# Side-chain preferences of an antibody Fv modelled against a DUF2171 protein

The target was a bacterial DUF2171 domain-containing protein, and the sequence studied may represent a single domain of it.

Target sequence: MPDTSQIKEHMDVISSDKKTVGKVDHLEGADKIKLTKQSSPDGDHHHFIPVAWIDHVDQHVHLTKSGADITAHWEHEGRK

Starting Fv: VH: QVQLQQSGAELVKPGASVKLSCKASGYTFTRYSINWVRQRPEQGLEWIGWINTYSGATQYNEKFKGKATLTTDTSSSTAYMQLSRLTSEDSAVYFCARTGMLLGLDYWGQGTLVTVSA VL: DIVMTQSPATLSVTPGDRVSLSCRASQSVNYDVHWYQQKSHESPRLLIKYASYRVSGIPSRFSGSGSGSDFTLSINSVEPEDVGVYYCQNLSITQVTFGAGTKLELK

Computed backbone of the complex, before any changes:
């Protein structure tokens, strides 16, 4: 698994085609990044990014997948 | 434990429709998409389509557009596939499978045999 | 569309053999390749996800490697219970694509 020690709340998550996918809410377990609710199309639910999709981390979290791939396949928290 | 329990075998006549079910348990149903996969006798796996169990959005293999219709009932944690205008070429085992983390199909139902016979 | 090409189509082995099953994507798919085992009259079982992550409960003799367009499933010492068909699979935005499978059989 990629090193997640530099990931902090509110960091932008950037696709391989340089689109902002969302912002980090927090790490969930060892293997997922939970994105903020505001990062979702409905503004009311969290989505999750597998840590394995991380390419590198600087001021932002950069992913190996395009924005379209991410939003088509990202895990949803489910209905409340 | 995660389980996908599929409906029982179907024996139907050509031209009929059938609705197969896939009931999920052991996890939050709306968190993961459900795929449907066909396997004809002694053949490989053919992807039919997936449904996003939260939004209801679907994606179909072009080969199955007009043949298969995917739906869900979130209150019963059940995914459905309706197959219409059946022919003998539709005789197969039909699996449902969950898209898991890292996008592998991590849990599979036991399969439903559909036999189309005049 | 992405095509997943598996070779060989059939592999005849003796228990204890080290074997490698090949899967080639028609274009780069990074690490988005998954491997399944299907035994006779059973549902497929996920063995390896994301090219190299072995699923919990899968024996350590199974390993996956590769990236981009060339992927390998390895069994470092085949057991009799490993007989079956092995499929590789890619997921793209609009499709799930399976290879045609490699049948593993005993000599």
């Amino acid at each position: 698994m990629p090193d997640t020690s530099q990931i902090k709340e509110h960091m932008d998550v950037i696709s391989s085609d340089k689109k902002t996918v969302g912002k980090v809410d927090h790490l969930e377990g060892a293997d997922k990044i939970k994105l903020t609710k505001q990062s979702s199309p409905d503004g009311d639910h969290h989505h999750f990014i597998p840590v394995a999709w991380i390419d590198h981390v600087d001021q932002h979290v950069h992913l190996t997948k395009s924005g379209a791939d991410i939003t088509a396949h990202w895990e949803h928290e489910g209905r409340k | 434990q995660v389980q996908l329990q599929q409906s029982g075998a179907e024996l139907v006549k050509p031209g009929a429709s059938v609705k197969l079910s896939c009931k999920a348990s052991g996890y939050t149903f709306t968190r993961y998409s459900i795929n449907w996969v066909r396997q004809r006798p002694e053949q490989g796996l053919e992807w039919i389509g997936w449904i996003n169990t939260y939004s209801g959005a679907t994606q179909y293999n072009e080969k199955f557009k007009g043949k298969a219709t995917l739906t869900t009932d979130t209150s019963s944690s059940t995914a459905y596939m309706q197959l219409s205008r059946l022919t003998s070429e539709d005789s197969a085992v039909y699996f449902c499978a969950r898209t898991g983390m890292l996008l592998g199909l991590d849990y599979w139902g036991q399969g439903t045999l559909v036999t189309v016979s005049a | 569309d992405i095509v997943m090409t598996q070779s060989p189509a059939t592999l005849s082995v003796t228990p204890g053999d080290r074997v490698s099953l090949s899967c080639r994507a028609s274009q780069s798919v990074n690490y988005d390749v998954h491997w399944y085992q299907q035994k006779s009259h059973e549902s497929p079982r996920l063995l390896i996800k994301y090219a190299s992550y072995r699923v919990s409960g899968i024996p350590s003799r199974f390993s996956g490697s590769g990236s981009g367009s060339d992927f390998t499933l390895s069994i470092n010492s085949v057991e009799p219970e490993d007989v079956g068909v092995y499929y590789c699979q890619n997921l793209s935005i609009t499709q799930v694509t399976f290879g045609a499978g490699t049948k593993l059989e005993l000599k």

The site combined helical residues (Ala52, Trp53, Ala68, Asp69 and Thr71 to His73), strand residues (Lys32 and Phe48 to Pro50) and loops (Asp42, His45, Thr64, Lys65 and Trp74 to Arg79). Antibody residues carry H: or L: for the heavy or light chain and are numbered sequentially along each, whereas target residues have no prefix. All structures and binding outcomes were predicted computationally, not measured. Each mutant was built on the best design so far, the current lead, and compared with it.

## 1. H:R31K+L:L91R

The starting Fv could not be placed reliably on the target, so H:Arg31 in CDR-H1 and L:Leu91 in CDR-L3 had no assignable contacts. Predicted binding was weaker with lysine and arginine in their places, and the starting design remained the lead. The mutant's placement was also uncertain, leaving no structural explanation.

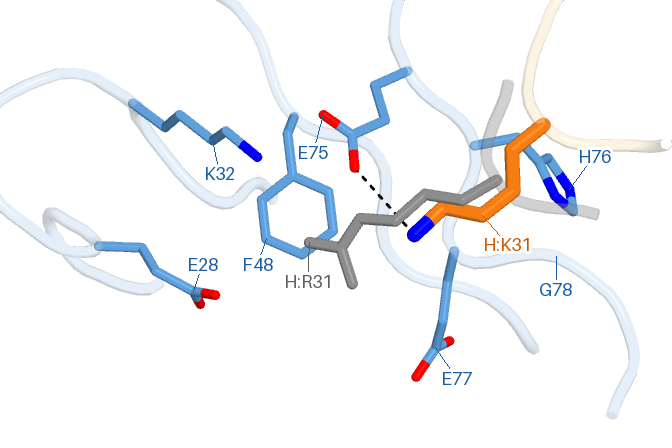
H:R31K near Lys32, Glu75 and Glu77, with the old side chain in gray, the new one in orange and target residues in blue. In every panel, a dashed line is a polar contact in that particular model; a bond that most other predictions lack is treated as absent in the text.

## 2. H:Y32L

Leucine replaced H:Tyr32, a CDR-H1 residue whose partners were likewise unknown. Predicted affinity rose sharply, and this mutant became the lead. The Fv now adopted a defined pose, with H:Leu32 against Glu75. A smaller aliphatic side chain may have fitted along the glutamate's methylene groups and allowed the loop to settle.

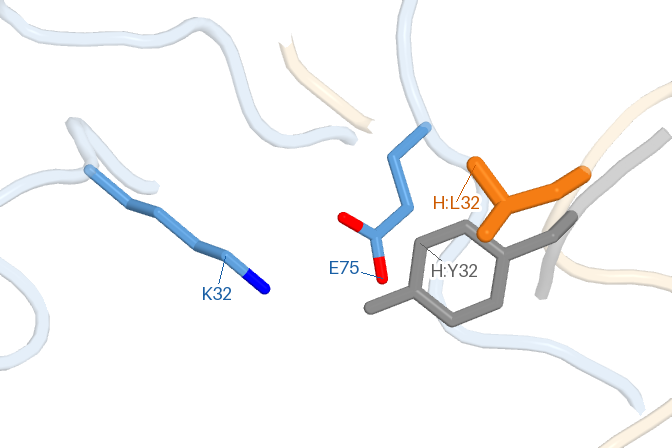
H:Y32L beside Lys32 and Glu75.

## 3. H:R31Y+L:Y53F

In the current lead, H:Arg31 formed a salt bridge with Glu75, lay against Glu75 and Glu77, and hydrogen-bonded to the backbone of His76 and Glu77, despite the like charge of nearby Lys32. L:Tyr53 in CDR-L2 rested on Met1 and Ala52. Computed binding went down steeply, and no dependable pose remained. Losing a positive charge beside the glutamates was a plausible cause, although the light-chain substitution may have contributed.

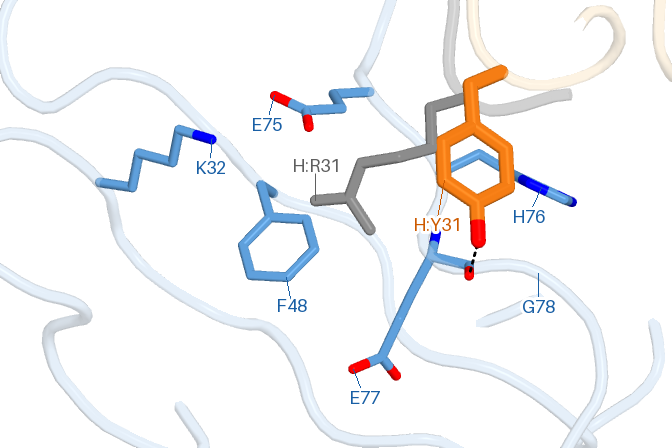
H:R31Y near Lys32, Glu75, His76 and Glu77.

## 4. L:Y53I+L:I93D

L:Tyr53 was replaced together with L:Ile93, a CDR-L3 residue that packed against Ala68 and Asp69 and made a backbone hydrogen bond to the latter. Predicted binding was stronger, and both substitutions were carried forward. L:Ile53 had no persistent contact, while L:Asp93 kept the backbone bond but brought negative charge close to Asp69. Elsewhere, H:Ser33 and H:Trp50 gained hydrogen bonds to His73, and H:Trp50 met Ala72. The benefit may therefore have come from better seating of the heavy chain, though neither substitution could be credited alone.

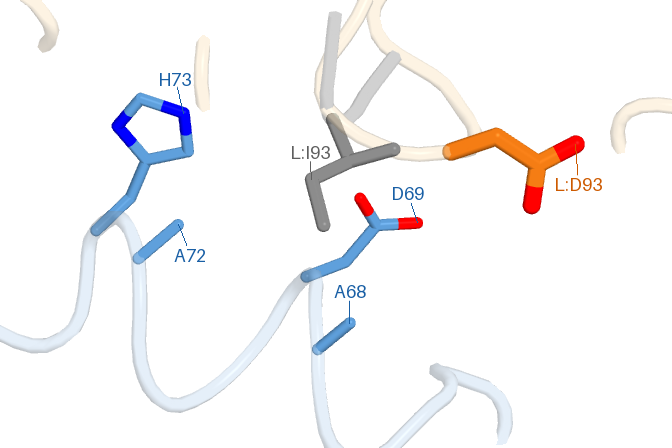
L:I93D beside Ala68 and Asp69.

## 5. H:R31N+L:I53F+L:D93I

This mutant exchanged H:Arg31, with its Glu75 salt bridge, the non-contacting L:Ile53, and L:Asp93, whose backbone bonded to Asp69. Predicted affinity fell greatly, and the model could no longer position the Fv with confidence. As in mutant 3, a neutral residue at H:31 accompanied loss of the pose. This suggested a need for the arginine, but both mutants also carried L:Phe53 and L:Ile93.

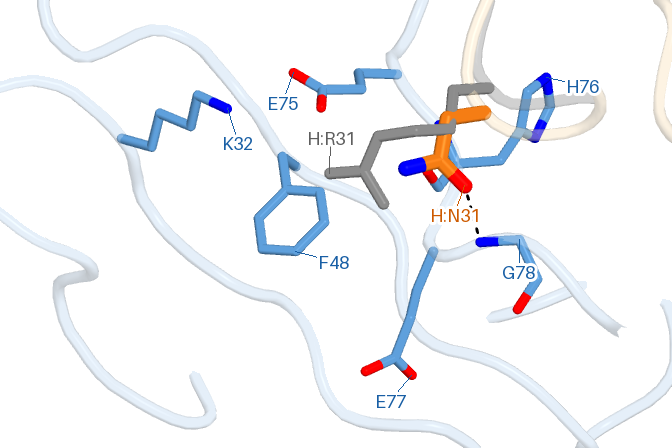
H:R31N near Lys32, Glu75, His76 and Glu77.

## 6. H:S33N+L:I53F

H:Ser33 in CDR-H1 hydrogen-bonded to His73, whereas L:Ile53 had no regular partner. The pair of substitutions made predicted binding weaker. H:Asn33 bonded to His73 and the Ala72 backbone, L:Phe53 reached Met1, and H:Tyr54 gained a backbone bond to Arg79. However, H:Trp50 lost its bond to His73 and L:Thr94 left Ala68. The larger side chains may have made their contacts at the expense of the surrounding fit.

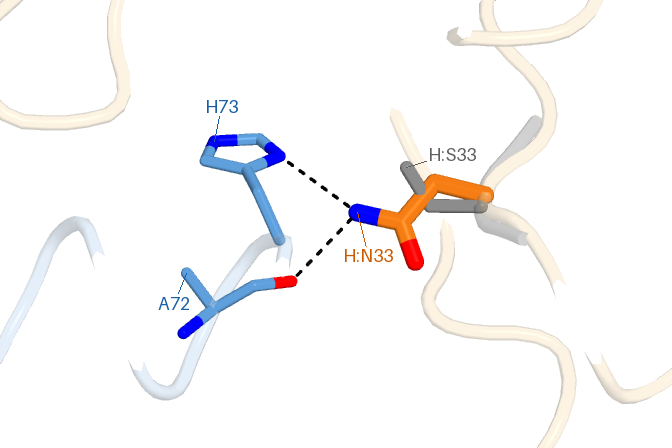
H:S33N beside Ala72 and His73.

## 7. H:M101S

H:Met101 in CDR-H3 lay across Lys32, Phe48, Ile49, Pro50 and Glu75. With serine there, computed binding was essentially unchanged, and the lead kept its methionine. H:Ser101 only grazed Pro50, Trp53 and Glu75. Although a flexible nonpolar side chain suited this patch chemically, its extensive packing apparently contributed little.

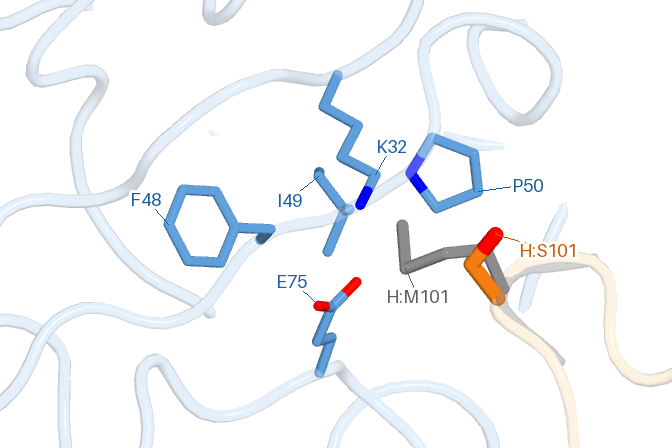
H:M101S near Lys32, Phe48, Ile49, Pro50 and Glu75.

## 8. H:T30Q+H:S33Y+H:W50L

H:Thr30 in CDR-H1 lightly touched His76, Gly78 and Arg79, and H:Ser33 bonded to His73. H:Trp50 in CDR-H2 covered Ala72 and His73 and also bonded to the histidine. Predicted affinity fell substantially. H:Gln30 only brushed His76 and H:Leu50 scarcely reached His73, while H:Tyr33 packed against Ala72 and His73 and bonded to the backbone of Ala72 and Trp74. H:Tyr54 switched its hydrogen bond from Asp42 to His45, H:Asn52 switched from Ala72 to His76, and H:Arg31 lost its bond to Glu77. Redistributing bulk around His73 probably displaced both loops.

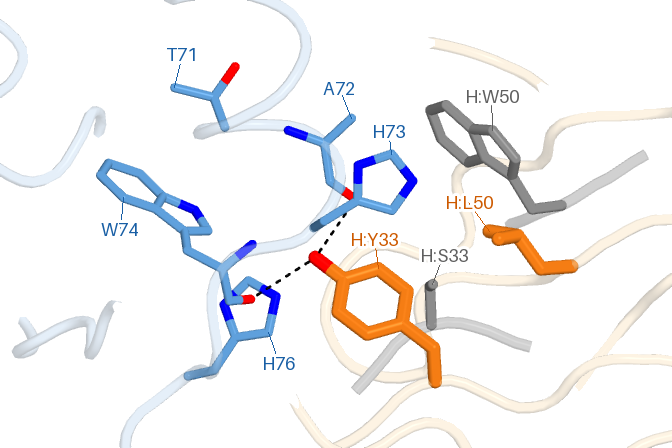
H:S33Y and H:W50L around Ala72, His73 and Trp74.

## 9. L:S52F+L:I53F

Neither L:Ser52 nor L:Ile53 in CDR-L2 touched the target consistently. Installing phenylalanine at both made predicted binding much weaker. Both rings met Met1, L:Phe53 also met Ala52, and H:Met101 gained Trp53 and Trp74. Meanwhile, H:Arg31 lost its bonds to the His76 and Glu77 backbone, and H:Ser33 lost its bond to His73. Bulk at this edge may have tilted the Fv and loosened the hold of CDR-H1.

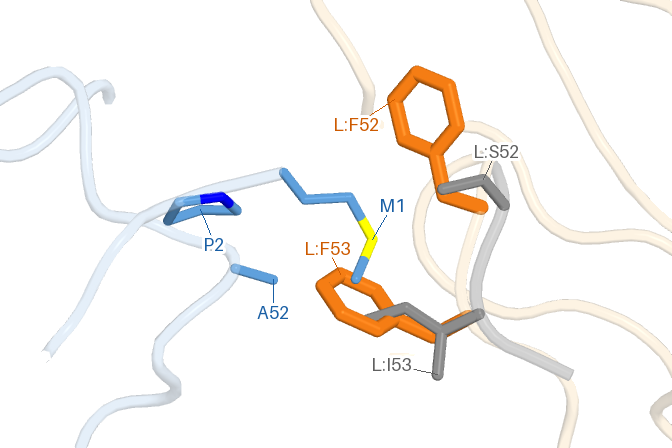
L:S52F and L:I53F near Met1, Pro2 and Ala52, with the old binder superposed on the new pose.

## 10. H:N52K+H:Y54F+L:Y50N

In CDR-H2, H:Asn52 bonded to the Ala72 backbone, and H:Tyr54 bonded to Asp42 while resting on His76 and Arg79. L:Tyr50 in CDR-L2 bonded to the Ala52 backbone and packed against Ala52 and Trp53. Computed binding went down. H:Lys52 bonded to the Thr71 backbone instead, H:Phe54 lay against His45 and His76 without a hydroxyl for Asp42, and L:Asn50 made only slight contact with Ala52. The bonds from H:Ser33 and H:Trp50 to His73 also disappeared. Any of these losses could have been responsible.

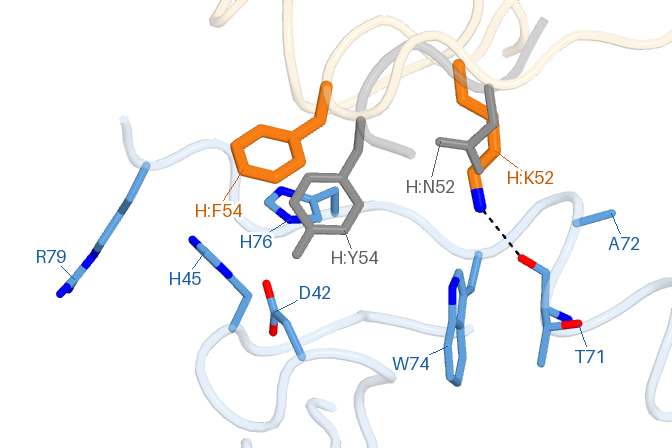
H:N52K and H:Y54F near Asp42, His45, Thr71, Ala72 and His76.

## 11. H:W50L+H:Y54F

These substitutions removed the indole that engaged Ala72 and His73 and the hydroxyl that bonded to Asp42. A large fall in predicted affinity followed. H:Leu50 again hardly reached His73, while H:Phe54 contacted His45, His76 and Arg79. H:Ser33 and H:Asn52 lost their bonds to His73 and Ala72. Together with mutant 8, this suggested that leucine was too small to stand in for tryptophan, although it was never tested alone.

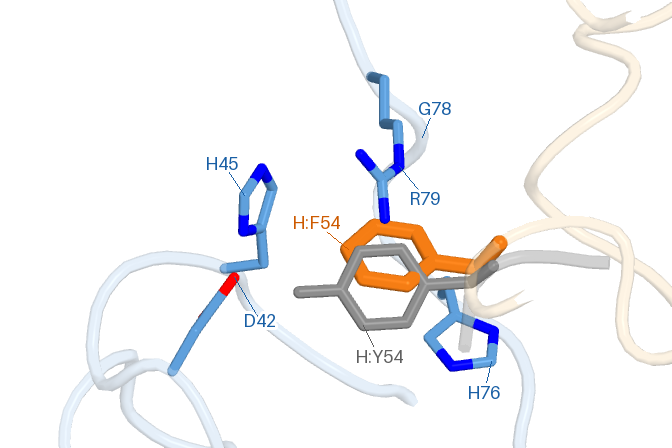
H:Y54F among Asp42, His45, His76 and Arg79.

## 12. H:I34M+H:A57L+L:L91N

H:Ile34 in CDR-H1 and H:Ala57 in CDR-H2 made no sustained target contact, while L:Leu91 packed against His73. Predicted affinity rose, and the triple mutant became the lead. H:Met34 and H:Leu57 also stayed clear of the target, and L:Asn91 merely skimmed Lys65. The contacts did not explain the gain, which may have reflected indirect effects on loop shape.

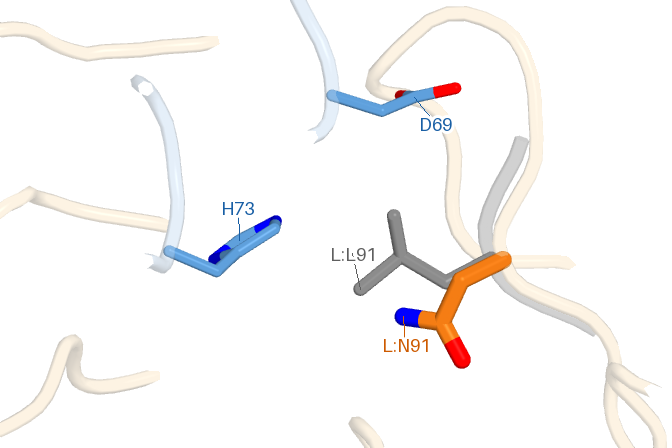
L:L91N near Asp69 and His73.

## 13. H:S33N+L:I53F

The pair from mutant 6 was applied to the current lead, where H:Ser33 still bonded to His73 and L:Ile53 remained free. Predicted binding was again weaker. H:Asn33 bonded to the Ala72 backbone instead of His73, and L:Phe53 grazed Met1 and Ala52. H:Asn52 lost its own bond to Ala72, suggesting competition between the asparagines. H:Thr99 also parted from His73, and L:Thr94 from Ala68.

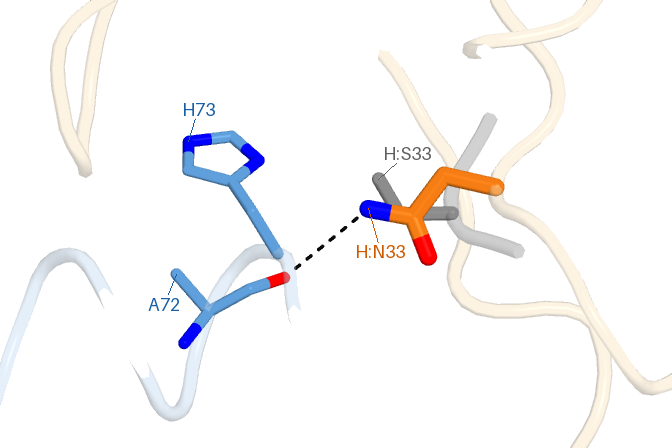
H:S33N next to Ala72 and His73.

## 14. H:S33N+H:M101S+L:N91Y

This mutant altered H:Ser33 at His73, H:Met101 on the patch around Phe48, and L:Asn91, which lightly touched Lys65. Computed binding went down markedly. H:Asn33 bonded to Ala72 and His73, while H:Ser101 had no lasting contact. L:Tyr91 packed against Asp69 and His73 and bonded to the histidine, which H:Thr99 no longer touched. Since H:M101S alone had been neutral in an earlier lead, crowding around His73 was a likely cause, though the methionine might have mattered more here.

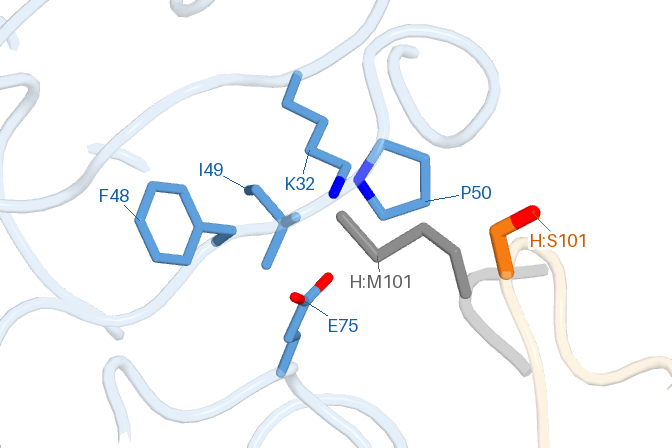
H:M101S beside Lys32, Phe48, Ile49, Pro50 and Glu75.

## 15. H:S33N+L:N30H+L:I53F

L:Asn30 in CDR-L1, which just reached Thr64, was changed along with the His73-bonded H:Ser33 and the free L:Ile53. Predicted affinity fell. L:His30 packed against Thr64 and L:Phe53 against Met1. H:Asn33 again took the Ala72 backbone bond, as H:Asn52 lost it and H:Thr99 left His73. The added peripheral packing apparently did not offset this central disturbance.

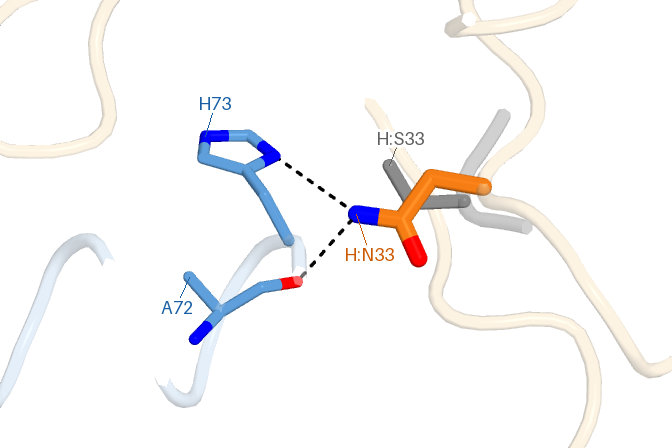
H:S33N near Ala72 and His73.

## 16. L:I53F+L:N91Y

Aromatic residues replaced L:Ile53, which lacked a stable partner, and L:Asn91, at the margin of Lys65. The result was weaker predicted binding. L:Phe53 only brushed Met1, whereas L:Tyr91 packed against and hydrogen-bonded to both Asp69 and His73. L:Thr94 lost Ala68, so accommodating the tyrosine may have shifted CDR-L3, although that contact had also vanished in some other L:Phe53 mutants.

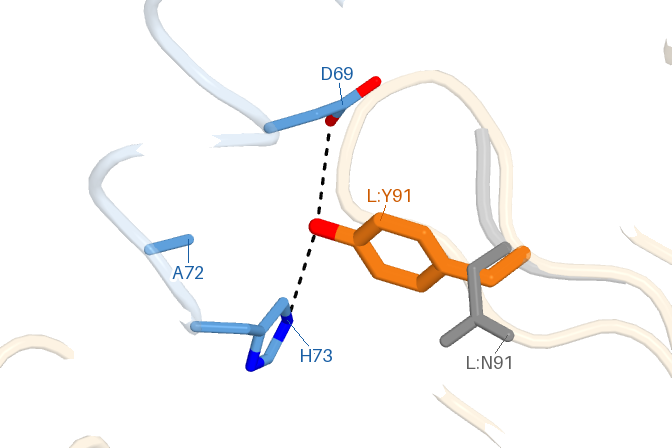
L:N91Y beside Asp69, Ala72 and His73.

## 17. L:N30H

L:Asn30, in glancing contact with Thr64, was now changed alone. Predicted affinity stayed about the same, and the substitution was not retained. L:His30 touched Thr64 just as lightly, suggesting that it had contributed little to the decline in mutant 15.

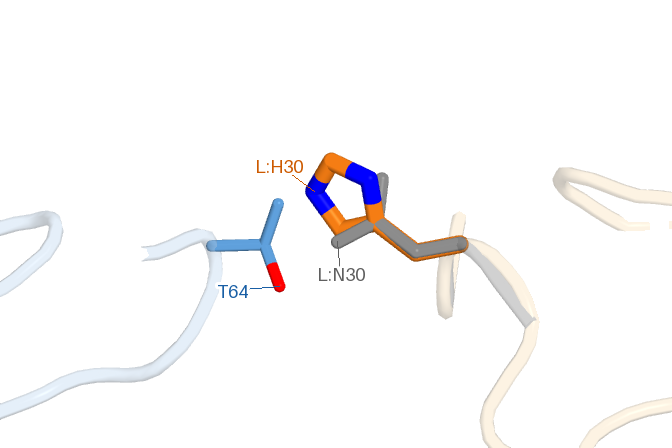
L:N30H beside Thr64.

## 18. L:D93Y

L:Asp93 bonded through its backbone to Asp69 while holding a like charge nearby. With tyrosine in its place, predicted binding was far weaker. L:Tyr93 kept that bond and packed against Ala68, Asp69 and Ala72, but L:Thr94 lost both its Ala68 contact and its backbone bond to Asp69. The ring probably pushed its neighbour off the helix, outweighing any relief of charge repulsion.

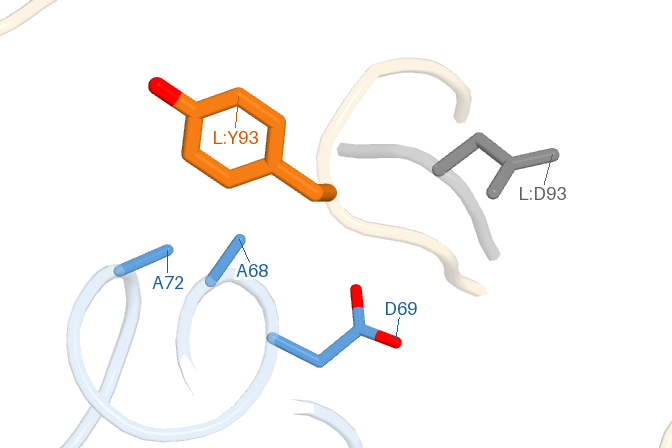
L:D93Y near Ala68, Asp69 and Ala72, with the old binder superposed on the new pose.

## The best design and the preferences of the site

Mutant 12 was the best design, carrying H:Y32L+H:I34M+H:A57L+L:Y53I+L:L91N+L:I93D. Its interface was confidently modelled, and its predicted binding was far stronger than that of the starting Fv.

Final Fv: VH: QVQLQQSGAELVKPGASVKLSCKASGYTFTRLSMNWVRQRPEQGLEWIGWINTYSGLTQYNEKFKGKATLTTDTSSSTAYMQLSRLTSEDSAVYFCARTGMLLGLDYWGQGTLVTVSA VL: DIVMTQSPATLSVTPGDRVSLSCRASQSVNYDVHWYQQKSHESPRLLIKYASIRVSGIPSRFSGSGSGSDFTLSINSVEPEDVGVYYCQNNSDTQVTFGAGTKLELK

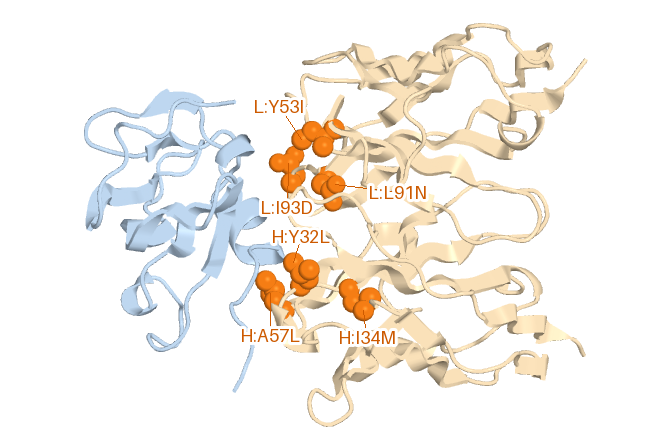
The final complex, with the target in pale blue, the binder in pale orange and side chains that differ from the start as orange spheres.

Along the target's C-terminal loop, the predictions favored leucine over tyrosine at H:32, the only gain traced to a single substitution. They also appeared to favor a positive H:Arg31 paired with Glu75 and a hydroxyl-bearing H:Tyr54 for Asp42. Around Ala72 and His73, the preferred arrangement combined a small polar H:Ser33, a broad aromatic H:Trp50 and the backbone bond from H:Asn52, with H:Thr99 and H:Leu103 against the histidine. These preferences rested on combined substitutions or modelled contacts and were less certain.

In the light chain, the favored design held Asp69 through the backbones of L:Asp93 and L:Thr94, paired L:Asp32 with Lys65, and laid L:Tyr50 over Ala52 and Trp53. H:101 and L:30 each tolerated the alternative tried alone. The predictions argued against a bulky ring at L:93 and, in the combinations tested, against enlarging H:33, shrinking H:50 or introducing aromatics at L:52, L:53 and L:91. Added contacts repeatedly accompanied weaker computed binding when they came at the cost of existing hydrogen bonds and packing.